A nanobody against a group-specific protein from Bacillales

The surface this nanobody covered on its target, a group-specific protein from Bacillales, spanned helices, strands and the loops between them. It mixed aromatic and aliphatic side chains with polar and charged ones, including several lysines and an arginine.

Target sequence: MITFEIDQNLLEEQVSKELSKRLEAIEHRVTFWDTKELCKQTNMSLNFIKETFFYDPRFPKYRVGTKWLFPAKECEQFLITWLKEQSRG

Starting nanobody (VHH) sequence: DVQLVESGGGLVQPGGSLRLSCVASGFTFSEYFMGWVRQAPGKGLEWVSEIMDEDMITYADSVKGRFAISRDNAKNTLYLQMNRLKPEDTAVYYCARGEPYKKGFDYAGQGTQVTVSS

Residues are numbered sequentially along each chain, not by an antibody scheme. All structures and binding effects here were computed, and only experiments could confirm them. Each candidate was made by substituting binder residues in the current lead, initially the starting nanobody, and was compared with that lead.

The first candidate carried Tyr59→Phe, at a residue whose backbone hydrogen-bonded to target Asn47. Predicted affinity was essentially unchanged, and tyrosine stayed. Phenylalanine made the same bond, which did not involve the side-chain hydroxyl.

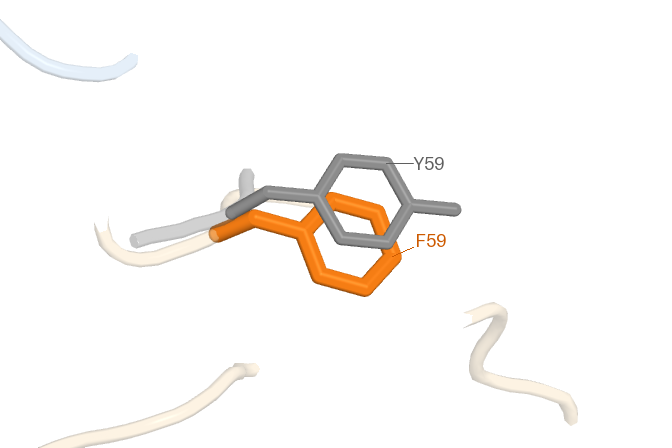
Tyr59→Phe, with the old side chain gray and the new one orange; target residues, blue in close-ups, are too distant to appear here. Only one of the repeated predictions is pictured each time, with dashes for its possible hydrogen bonds; the text follows the consensus of the predictions, so the two can differ.

Lys103→Arg replaced a lysine that formed a salt bridge with target Glu51 and lay against Tyr55. Predicted affinity held about level, so the substitution was not kept. Arginine touched both residues and hydrogen-bonded to the backbone of target Lys50 and Glu51, apparently an even trade for the salt bridge.

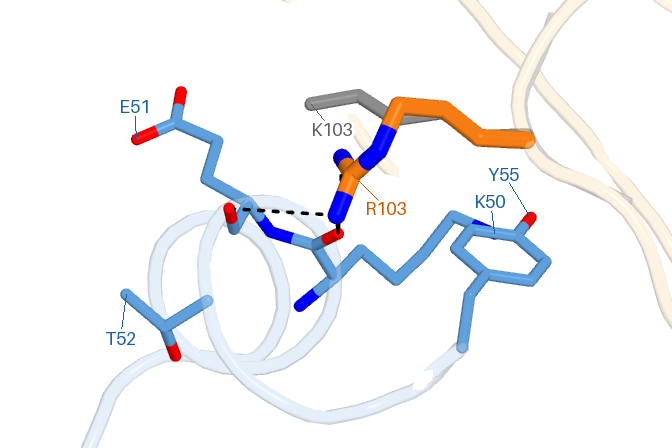
Lys103→Arg beside target Lys50, Glu51, Thr52 and Tyr55.

Pro100→Asp changed a residue resting on target Trp68. Predicted affinity fell, and the complex could not be modelled reliably. With no contacts to inspect, one can only suggest that a carboxylate was a poor replacement for a nonpolar ring against the indole.

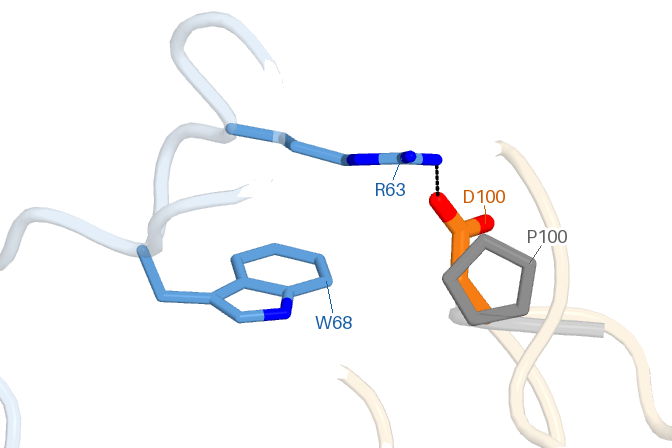
Pro100→Asp with target Arg63 and Trp68.

Glu31→Asp and Met56→Phe came together. The backbone of Glu31 hydrogen-bonded to target Arg63, while Met56 sat among target Thr35, Leu46, Phe54 and Trp68. Predicted affinity rose, and this candidate became the current lead. Asp31 kept the backbone bond and added a salt bridge to Arg63, and Phe56 retained methionine's partners while also reaching target Lys50. The ring plausibly filled this largely hydrophobic patch more fully, but either substitution could have supplied the gain.

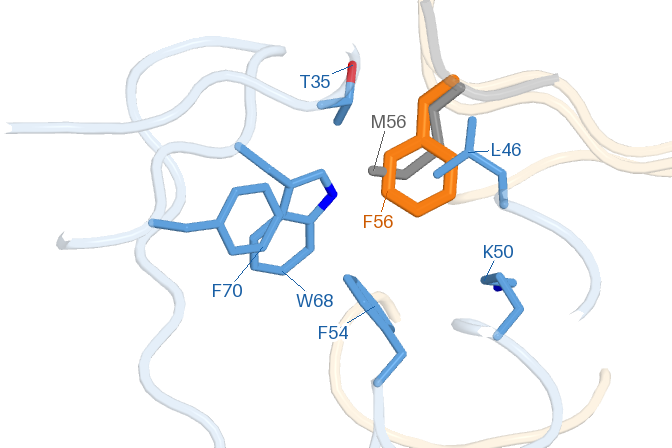
Met56→Phe among target Thr35, Leu46, Lys50, Phe54, Trp68 and Phe70.

Next came Asp55→Pro, where the aspartate had leaned on target Lys36 and formed salt bridges with it and Lys67. Predicted affinity was lower. Proline touched only target Thr35, and losing the charge pairing with the lysines was the likely cost.

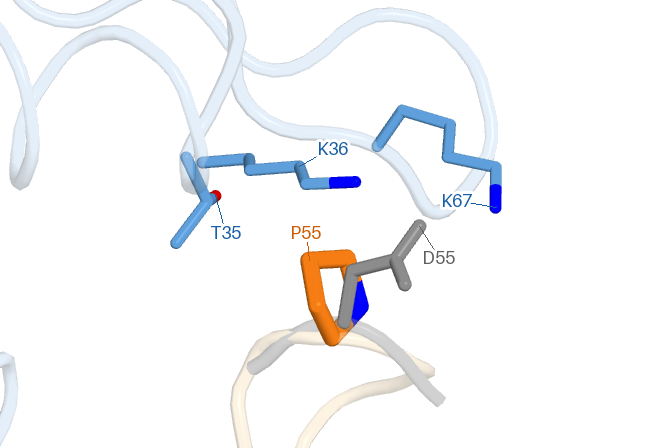
Asp55→Pro near target Thr35, Lys36 and Lys67.

Ser30→Gly was paired with Phe56→Tyr. Ser30 bonded to target Arg63 through its backbone, and Phe56 occupied the hydrophobic patch. There was little change in predicted affinity, and neither was carried forward. Gly30 kept its bond, but the binder shifted, with Tyr56 retaining only target Leu46 and hydrogen-bonding to Asn47. New contacts from binder Phe33 to target Leu46 and Lys50 may have offset losses in the patch and at target Arg63 and Lys36.

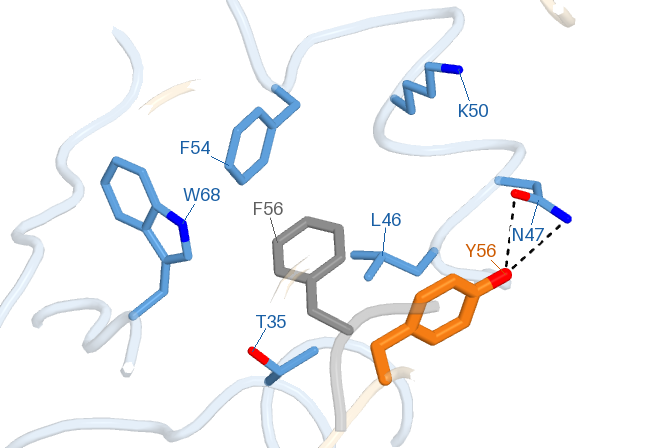
Phe56→Tyr with target Thr35, Leu46, Asn47, Lys50, Phe54 and Trp68.

Phe56→Ile changed the same ring, which touched target Thr35, Leu46, Lys50, Phe54 and Trp68. Predicted affinity decreased. Isoleucine reached only Thr35 and Trp68, and neighbouring contacts rearranged. Being hydrophobic was apparently not enough, since a short, branched side chain could not span the patch.

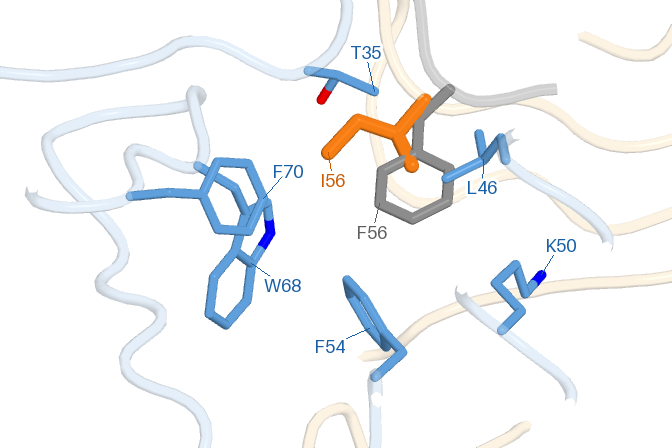
Phe56→Ile among target Thr35, Leu46, Lys50, Phe54, Trp68 and Phe70.

Phe33→Pro replaced an aromatic side chain lying against target Phe54 and Trp68. Predicted affinity rose sharply, making this the current lead. Proline itself only grazed target Arg63. Elsewhere, binder Glu54 gained a salt bridge to target Lys67 and binder Thr58 gained packing and a hydrogen bond with target Lys50, although binder Met52 left Arg63. Removing the bulky ring may have let the neighbouring loop settle more favorably.

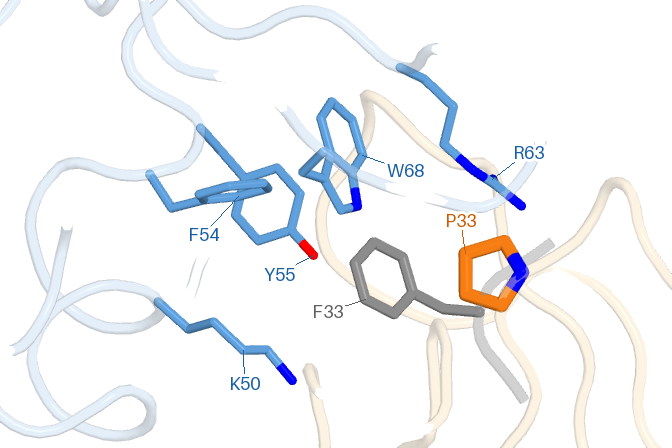
Phe33→Pro with target Lys50, Phe54, Tyr55, Arg63 and Trp68.

Tyr59→Phe was tried in this new background, where the tyrosine backbone still bonded to target Asn47. Predicted affinity hardly moved, and the lead stood. The bond survived, again suggesting little role for the hydroxyl.

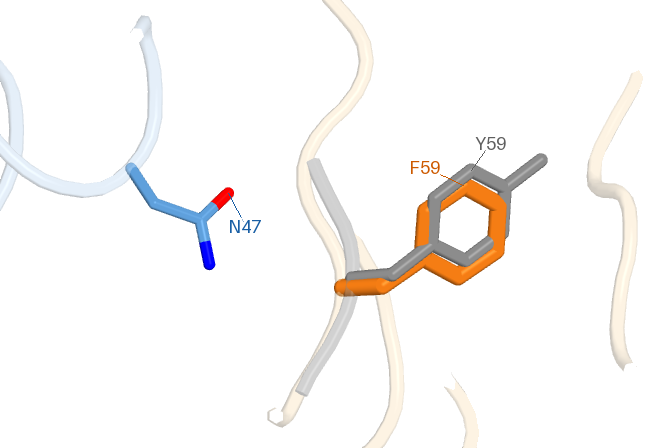
Tyr59→Phe beside target Asn47.

Another candidate combined Asp31→Glu with Glu50→Arg. Asp31 made a backbone hydrogen bond to target Arg63, and binder Glu50 formed a salt bridge with target Lys50. Predicted affinity fell steeply, and no dependable binding arrangement emerged. Placing a positive charge opposite the lysine was the more obvious suspect, though the substitutions were not tested separately.

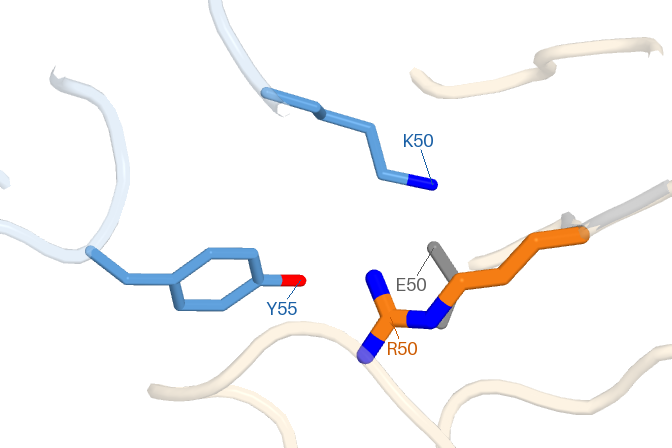
Glu50→Arg laid onto the earlier design's pose, with target Lys50 and Tyr55.

Ile57→Trp enlarged a residue that just brushed target Leu46. The result was lower predicted affinity. Tryptophan made only marginal contact with Leu46 and Asn47. Binder Met52 and Phe56 lost their packing against target Trp68, and binder Asp53 exchanged its salt bridge to target Lys67 for contacts with Trp68. The added bulk seemed to disturb its neighbours while contributing little itself.

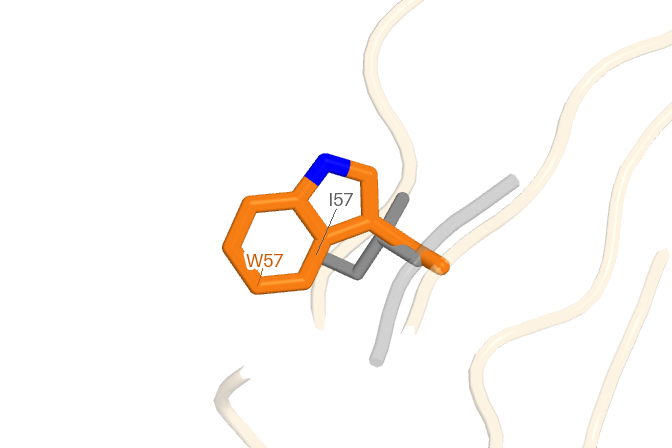
Ile57→Trp, with no target residue near enough to be drawn.

Asp53→Gly removed a side chain that lay against target Lys67 and paired with its charge. Predicted affinity increased, and the candidate became the current lead. Glycine only skimmed target Arg63, Thr66 and Trp68. Binder Met52, however, gained contacts with target Lys50 and Tyr55 and a backbone hydrogen bond to Arg63. It gave up packing on Trp68, as binder Tyr101 did on Arg63. Glycine's backbone freedom may have let the methionine seat better, outweighing the lost salt bridge.

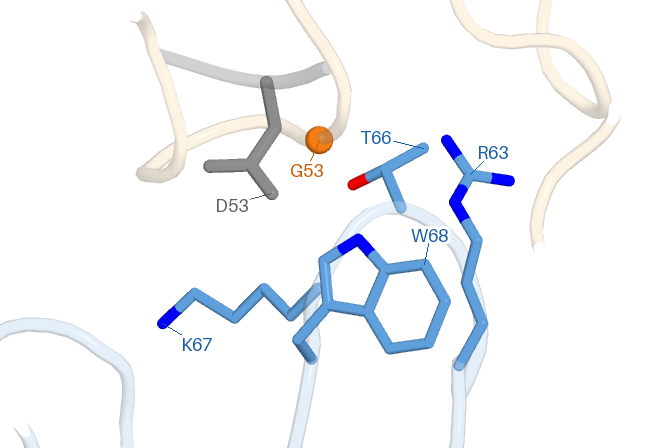
Asp53→Gly with target Arg63, Thr66, Lys67 and Trp68.

Tyr59→Phe then came up on this lead, with the backbone bond to target Asn47 still in place. It was expected neither to help nor to hurt, and was not adopted. Phenylalanine preserved the bond, as one would anticipate for a main-chain contact.

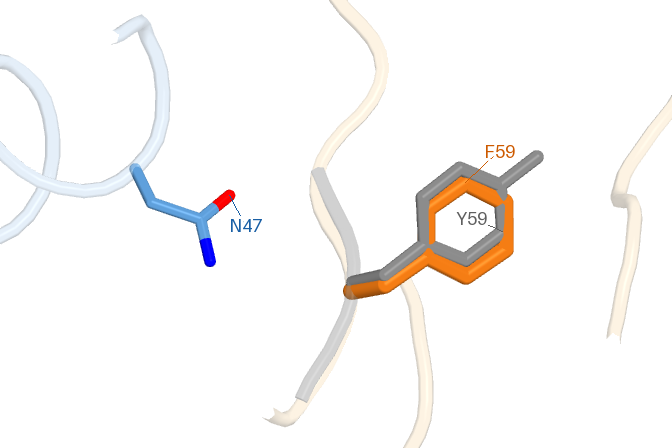
Tyr59→Phe next to target Asn47.

Asp31→Glu and Phe56→Met restored the starting residues at the backbone contact with target Arg63 and in the hydrophobic patch. Together they lowered predicted affinity. Glu31 kept the backbone bond, but Met56 did not reach target Lys50, and binder Pro100 lost contact with Arg63. This agreed with the earlier gain from the opposite pair, again without separating the two positions.

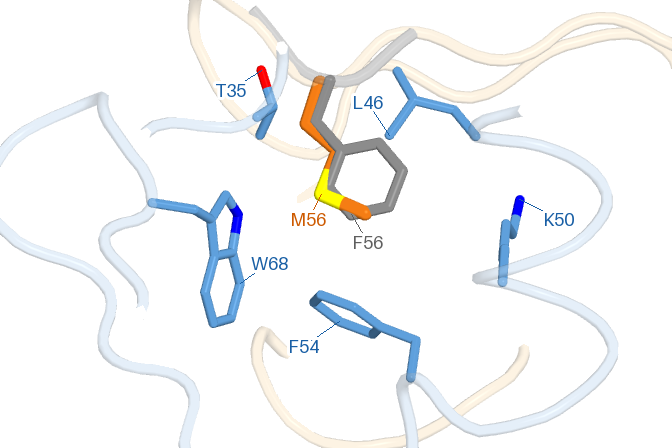
Phe56→Met among target Thr35, Leu46, Lys50, Phe54 and Trp68.

Thr58→Ser was combined with Pro100→Ile. Thr58 touched target Leu46, Asn47 and Lys50 and hydrogen-bonded to that lysine, while Pro100 rested on target Arg63 and Trp68. Predicted affinity was much lower. Serine kept only the hydrogen bond, and isoleucine touched only Arg63. Threonine's methyl group and proline's ring probably both provided a close fit, but their shares of the loss were unresolved.

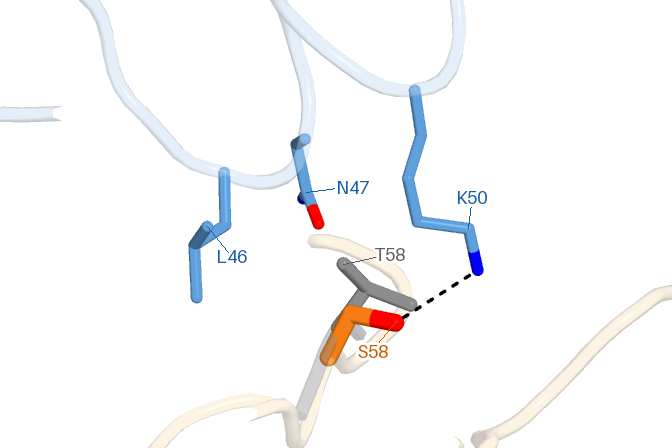
Thr58→Ser beside target Leu46, Asn47 and Lys50.

Tyr101→Gln replaced a residue that lay across target Lys61, Tyr62 and Trp68 and hydrogen-bonded to the backbone of Arg63. This was expected to hurt binding. Glutamine made only glancing contact with target Tyr55, Lys61 and Trp68. Binder Met52 also lost its bond to Arg63, and binder Thr58 its packing on target Lys50. A flexible amide presumably could not replace the broad aromatic face.

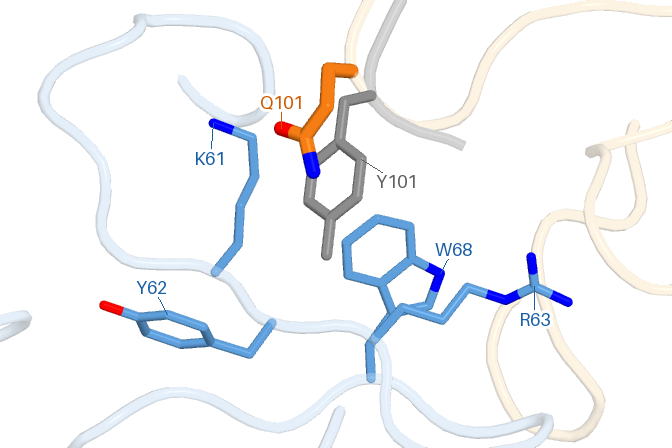
Tyr101→Gln with target Lys61, Tyr62, Arg63 and Trp68.

Tyr59→Trp put a larger ring on the residue whose backbone bonded to target Asn47. Predicted affinity stayed about the same, and tyrosine was retained. Tryptophan made that bond and nothing more, so ring size seemed unimportant here.

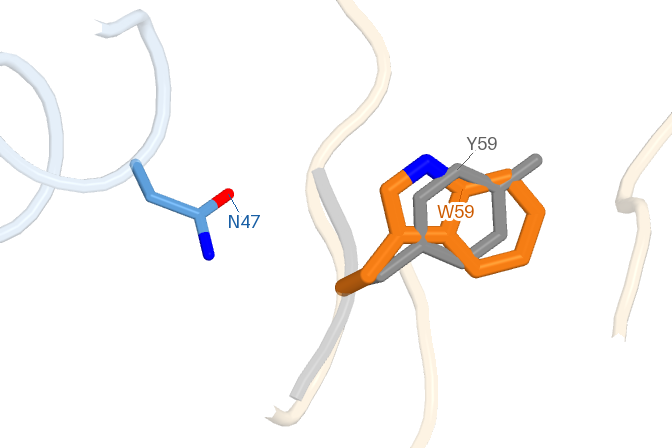
Tyr59→Trp beside target Asn47.

Asp55→Arg reversed the charge of a residue that by now sat against target Thr35, hydrogen-bonding to it through both backbone and side chain. Predicted affinity decreased greatly, and the binder could not be placed with confidence. A long, positive side chain may have disrupted the fit at Thr35 and been repelled by nearby target lysines.

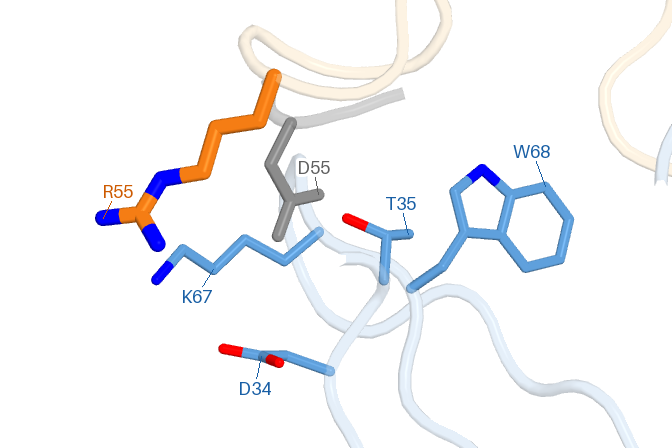
Asp55→Arg laid onto the earlier design's pose, with target Asp34, Thr35, Lys67 and Trp68.

Met52→Tyr altered a residue that touched target Lys50, Phe54 and Tyr55 and made backbone hydrogen bonds to Arg63 and Trp68. Predicted affinity was comparable, so methionine stayed. Tyrosine lay against Phe54, Tyr55 and Trp68 and kept the bond to Trp68. Among other changes, binder Glu50 gained a hydrogen bond to target Tyr55, and binder Phe56 traded target Trp68 for Ile49. Gains and losses appeared to cancel.

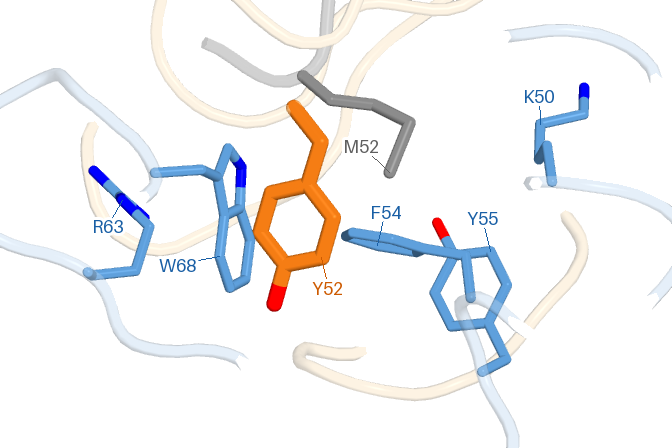
Met52→Tyr with target Lys50, Phe54, Tyr55, Arg63 and Trp68.

The best design overall carried Glu31→Asp, Phe33→Pro, Asp53→Gly and Met56→Phe. Its predicted affinity was far higher than that of the starting nanobody, and its interface was modelled with confidence.

Final sequence: DVQLVESGGGLVQPGGSLRLSCVASGFTFSDYPMGWVRQAPGKGLEWVSEIMGEDFITYADSVKGRFAISRDNAKNTLYLQMNRLKPEDTAVYYCARGEPYKKGFDYAGQGTQVTVSS

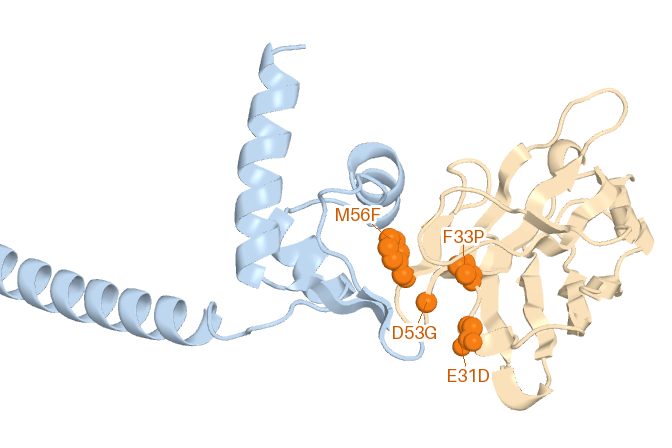
The whole final complex, with the target pale blue, the binder pale orange and the side chains that differ from the start as orange spheres.

Against this target, the predictions favored a binder that closely covered the nonpolar surface around target Leu46, Phe54 and Trp68. In the binder, that meant a side chain with reach at 56, phenylalanine in the best design, supported by methionine or tyrosine at 52 and an aromatic ring at 101. Thr58 and Pro100 were favored too, though the threonine was never tested alone. Proline at 33 and glycine at 53 were preferred to residues that made more direct contact, probably because they let their neighbours fit.

Around that core, the predictions favored acidic binder residues, with Asp55 against target Thr35 and, on the evidence of paired substitutions, Glu50 opposite target Lys50 and Asp31 beside target Arg63. Binder position 103 accepted lysine or arginine next to target Glu51, and position 59, bonding through its backbone, accepted every aromatic tried. The changes to avoid were arginine or proline at 55, probably arginine at 50, aspartate at 100, tryptophan at 57, and replacements that gave up packing, such as isoleucine at 56 or glutamine at 101.